# Side-chain edits in a nanobody modelled against a 4Fe-4S ferredoxin

The target is a 4Fe-4S ferredoxin from the Patescibacteria group.

Target sequence: MPDFKPKIFQQGDRQAVVFHGLCKGCGLCILRCPKKAISFSKDDVGIYHTPTVVINLQKCQQCGLCEIICPDSAILIKK

Starting nanobody, numbered sequentially along the chain: EVQLVESGGRLVRTGGSLRLSCAASGRTSNINVFGWFRQAPGKEREVVAAINVRLGRTWHADFVKGRFTISRDNAKNTVYLQMNSLKPEDTAVYYCAAATRSPETHEWEDYWGQGTQVTVSS

All structures and binding outcomes here are computational estimates, and none has been measured.

The first variant carries the nanobody edits F34N and R54K, and gives a large predicted gain. In CDR1, asparagine only grazes target F4, as phenylalanine did. In CDR2, lysine keeps the salt bridge that arginine made with target E67. These nearly unchanged contacts do not explain the gain. Both edits enter the parent sequence, the best design so far and the basis for each comparison.

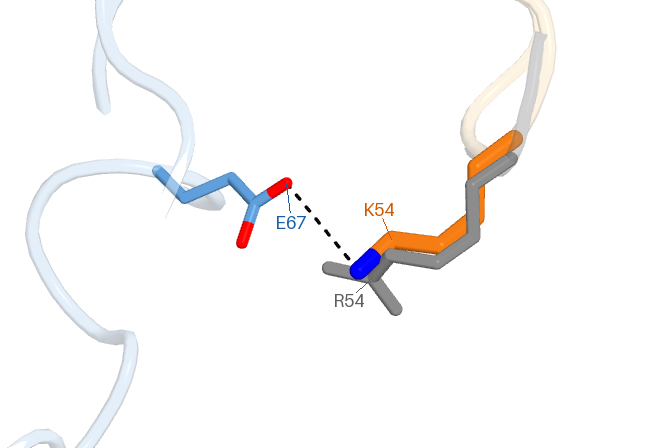
R54K beside target E67, with the old side chain in gray, the new one in orange and the target in blue. Dashes in these pictures mark polar contacts in a single prediction; some don't hold up in repeat predictions, and the text doesn't count them.

R57K with E109D is strongly disfavored by the calculation, which finds no reliable binding pose. In the parent sequence, R57 of CDR2 hydrogen-bonds to the backbone of target I68 and C70, and E109 of CDR3 pairs with target K5. Both edits conserve charge, so the loss may reflect geometry: lysine lacks arginine's broad array of donors, and aspartate has less reach than glutamate.

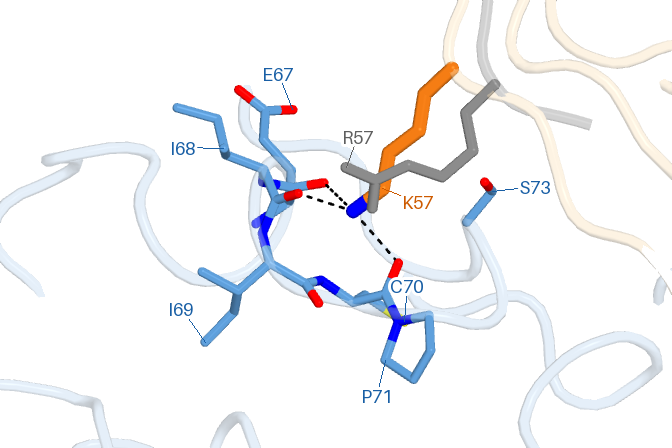
R57K beside the target stretch from E67 to S73.

With V33A and E109S, computed binding goes down sharply, and the complex cannot be modelled with confidence. V33 of CDR1 normally rests against target F4, F19 and L76. Alanine would cover less of this hydrophobic patch, while serine cannot form the salt bridge to target K5. Either could be responsible.

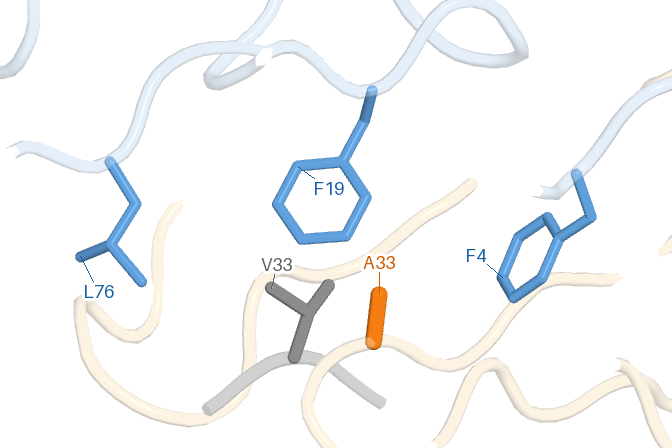
V33A with target F4, F19 and L76.

W59S and R101M together bring a predicted gain. In CDR2, tryptophan lay across target L22, K24, I47 and D72, with hydrogen bonds to D72 and the L22 backbone. Serine sits against D72 and bonds to its backbone. In CDR3, methionine stays against target K78 but gives up arginine's hydrogen bond to target Q15.

Elsewhere, binder R45 gains a hydrogen bond to the target P2 backbone, binder N52 gains one to target E67, and binder V47 meets target L22. Removing the bulky ring may let the surrounding surface settle, though the two edits cannot be judged separately. Both are carried forward.

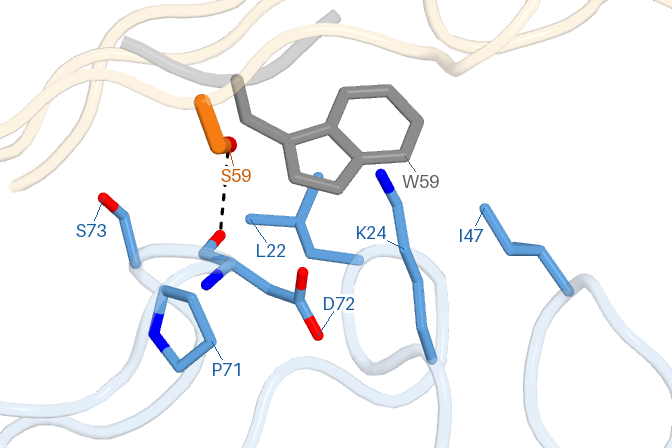
W59S among target L22, K24, I47 and D72.

Combining V33A with the reversion S59W produces a large predicted loss and no dependable pose. The variant trims the valine that touches target F4, F19 and L76, and returns a large ring to serine's place beside target D72. Both variants containing A33 fare badly, which suggests a need for valine's bulk without proving it.

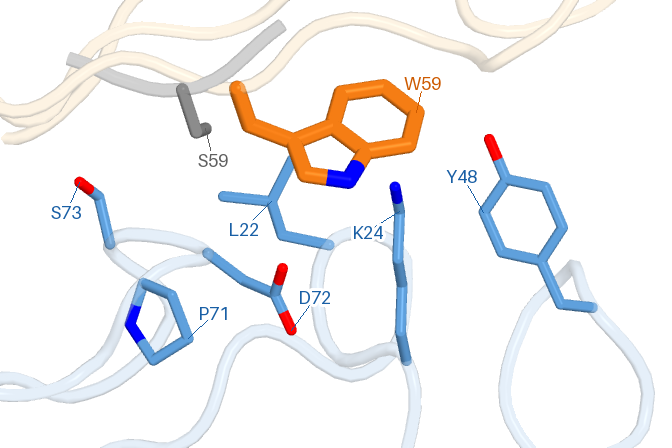
S59W near target L22, K24, Y48 and D72.

L55Y with A98I is heavily disfavored by the calculation, leaving the nanobody's placement uncertain. L55 of CDR2 ordinarily lies against the target helix at E67 and I68, while A98 of CDR3 just brushes target F4. Both replacements are larger, so crowding is a plausible cause.

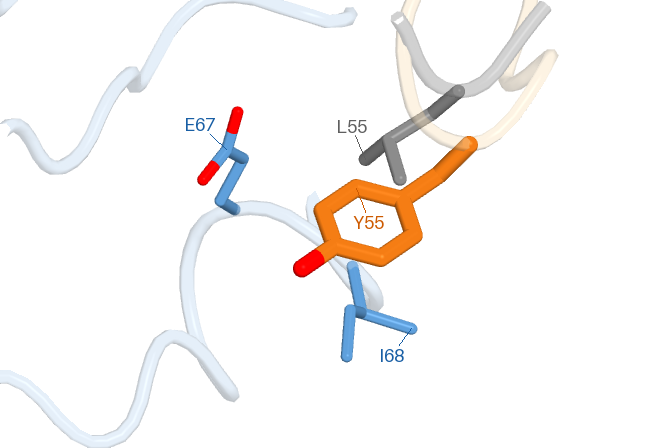
L55Y beside target E67 and I68.

For N32W with R57T, computed binding falls steeply. In CDR1, tryptophan touches target L76 and K78 but loses asparagine's hydrogen bond to K78. Threonine bonds to target S73, yet lacks arginine's bonds to the backbone of target I68, I69 and C70. Backbone carbonyls at the end of a helix are natural partners for arginine, and a short side chain is probably a poor substitute.

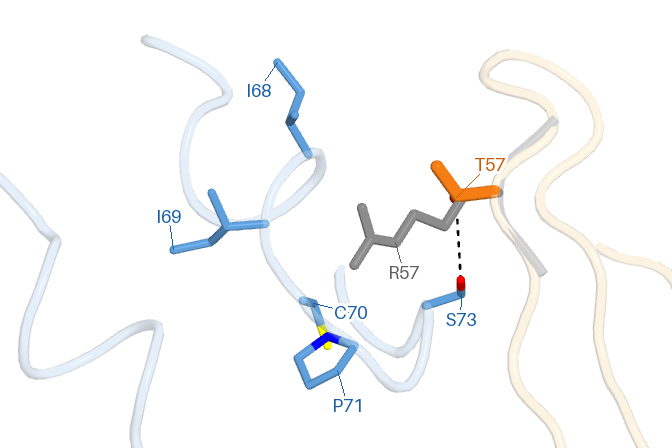
R57T with target I68, I69, C70 and S73.

The neighboring edits N32T and V33F also give a large predicted loss. Threonine drops the hydrogen bond to target K78 and scarcely reaches target L76. Phenylalanine meets the same target residues as valine, F4, F19 and L76, while binder V47, N52 and R57 lose contacts elsewhere. The larger ring may shift the interface without finding a new partner.

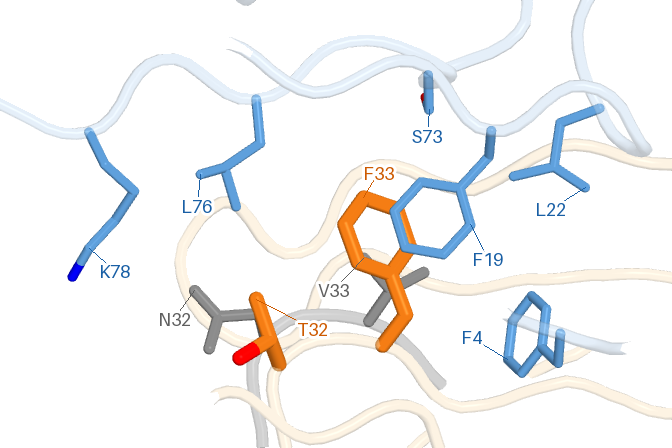
V33F and N32T with target F4, F19, L76 and K78.

K54R paired with D110Y is strongly disfavored by the calculation, and no trustworthy pose emerges. Arginine at 54 pairs with target E67 in the starting design, so suspicion falls more on D110Y in CDR3. Although its charge lies close to that of target D3, the aspartate hydrogen-bonds to the target F4 backbone and fits against F4 and K5. Tyrosine may be too large to do the same.

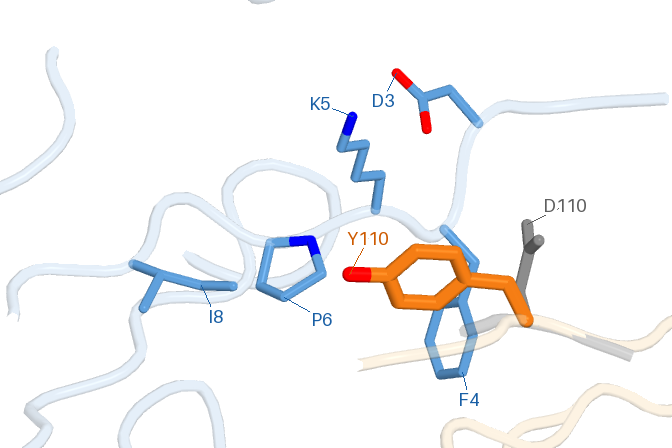
D110Y near target D3, F4, K5 and P6.

E109W with D110Y sends computed binding far down, again without a reliable structure. The parent's two acidic residues supply the salt bridge to target K5 and the hydrogen bond to the target F4 backbone. Two aromatic side chains remove that charge and add bulk, which seems ill suited to the target's N-terminal loop.

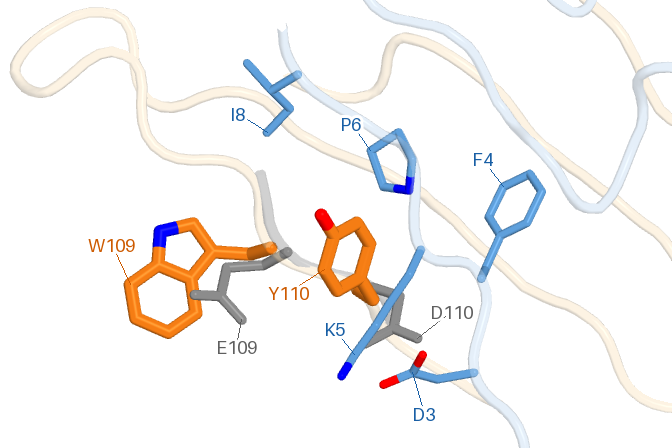
D110Y and E109W beside target D3, F4, K5, P6 and I8.

N52Y and K54M lead to a large predicted loss, with the pose left unresolved. In the parent sequence, both CDR2 positions engage target E67, one by a hydrogen bond and the other by a salt bridge. Methionine is uncharged and tyrosine puts its donor much farther out, so the carboxylate may lose both partners.

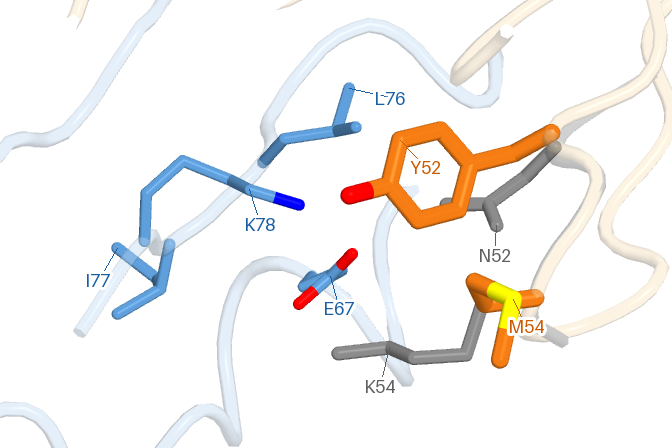
N52Y and K54M laid onto the parent's pose, with target E67, L76, I77 and K78.

S59W with H106G is markedly disfavored by the calculation. Tryptophan recovers its contacts with target L22, K24, I47 and D72, but those that binder R45, V47 and N52 gained alongside serine disappear. In CDR3, glycine keeps the backbone hydrogen bond to target Q15, loses histidine's contact with target D13, and may loosen the loop. The edits are not separated, but more contacts at one position evidently need not improve the whole design.

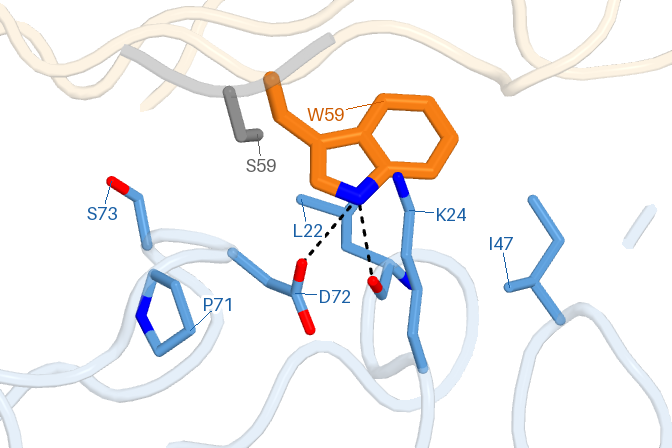
S59W among target L22, K24, I47 and D72.

With L55I and D110I, computed binding drops a long way. Isoleucine at 55 still touches target E67 but leaves I68. At 110 it lies against target F4 and P6, and its side chain cannot hydrogen-bond to the F4 backbone. The adjacent salt bridge from binder E109 to target K5 also disappears. Any relief from removing a negative charge near target D3 appears to be outweighed.

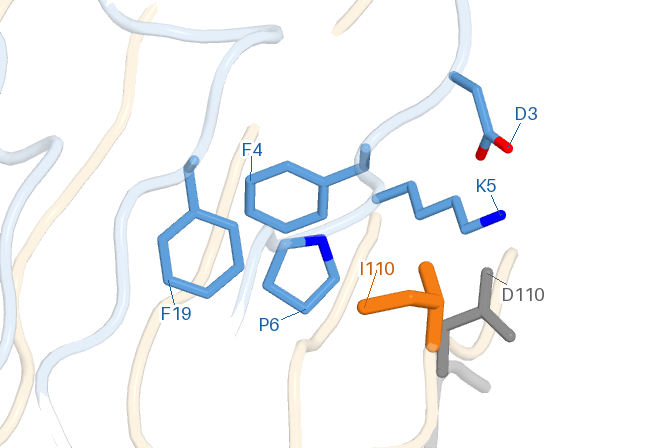
D110I with target D3, F4, K5 and P6.

R57V with W108I brings a large predicted loss and no credible pose. Valine cannot reproduce arginine's hydrogen bonds to the target backbone. W108 of CDR3 spans target P6, I8, V17 and F19 while bonding to target Q15, and isoleucine has neither that breadth nor a side-chain donor. Either change could account for the result.

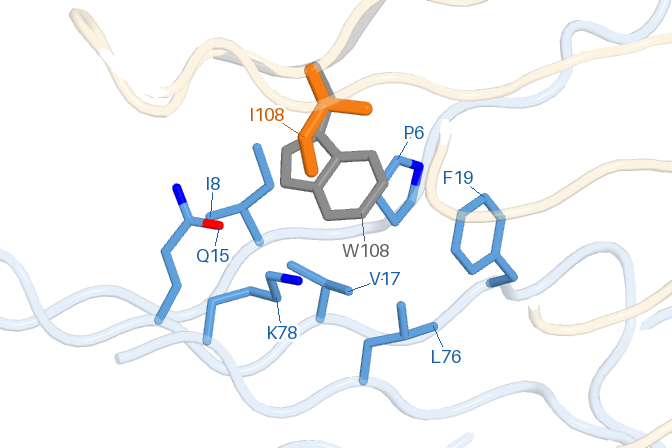
W108I laid onto the parent's pose, with target P6, I8, Q15, V17 and F19.

G35A and D110S lower computed binding sharply. In CDR1, alanine adds contact with target F4, while serine stays against target F4 and K5 without aspartate's hydrogen bond. Farther away, binder framework residues H60 and D62 lose their hydrogen bond and salt bridge to target K24. Small changes around target F4 may tilt the nanobody enough to disturb distant contacts.

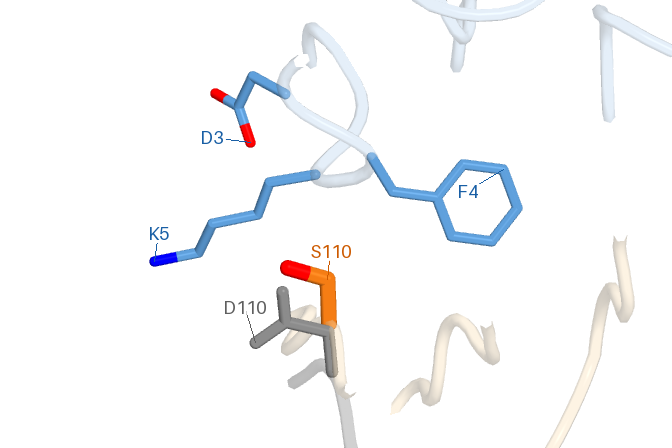
D110S beside target D3, F4 and K5.

The CDR2 pair A50D and T58R is strongly disfavored by the calculation. Aspartate takes alanine's place against target L22, probably at a cost for placing a charge beside a hydrophobic side chain. Arginine, like threonine before it, hardly reaches the target. Binder S59 switches its hydrogen bond from the backbone of target D72 to that of P71, and binder R45 and H60 lose theirs.

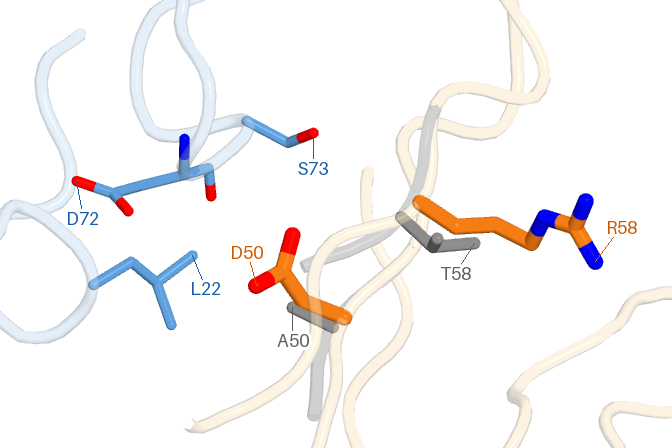
A50D and T58R with target L22, D72 and S73.

K54R with M101R is favored by the calculation, and both edits are kept. Binder R54 maintains the salt bridge to target E67. Binder R101 lies against target K78 as methionine did, and restores the hydrogen bond to target Q15. That bond is a plausible source of the gain, although R54 may also contribute.

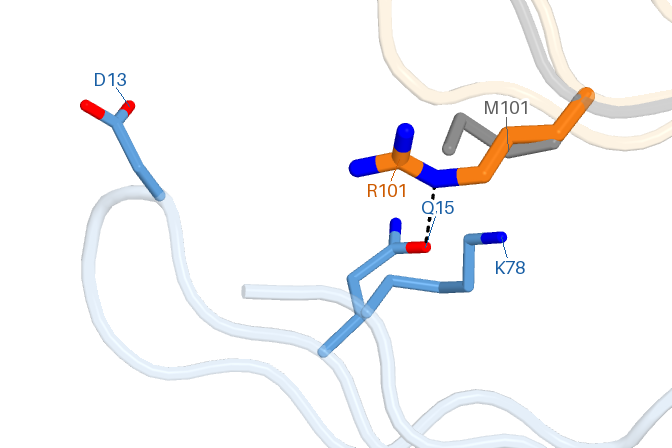
M101R with target D13, Q15 and K78.

This variant ranks best overall, with a large predicted gain over the start, from which it differs only by F34N and W59S.

Final nanobody: EVQLVESGGRLVRTGGSLRLSCAASGRTSNINVNGWFRQAPGKEREVVAAINVRLGRTSHADFVKGRFTISRDNAKNTVYLQMNSLKPEDTAVYYCAAATRSPETHEWEDYWGQGTQVTVSS

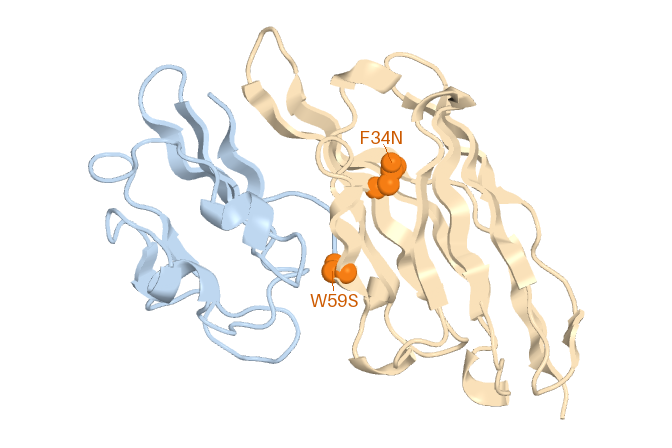
The final complex, with the target in pale blue, the binder in pale orange and the side chains that differ from the start as orange spheres.

The predictions favor a binder that covers the target's hydrophobic surface around F4 and F19 with a compact V33 and a broad W108, and places small nonpolar A50 against target L22. Around the target helix, they favor N52 and a positive residue at 54 for target E67, leucine at 55, and arginine at 57 for the backbone. Binder N32, R101, E109 and D110 supply polar partners for target K78, Q15, K5 and the F4 backbone, respectively. The best designs carry small polar residues at binder positions 34 and 59. Since the edits come in pairs, each preference is an inference, but the predictions argue against new aromatic bulk, a charge beside target L22, and shortening the side chains at binder positions 57, 108 and 109.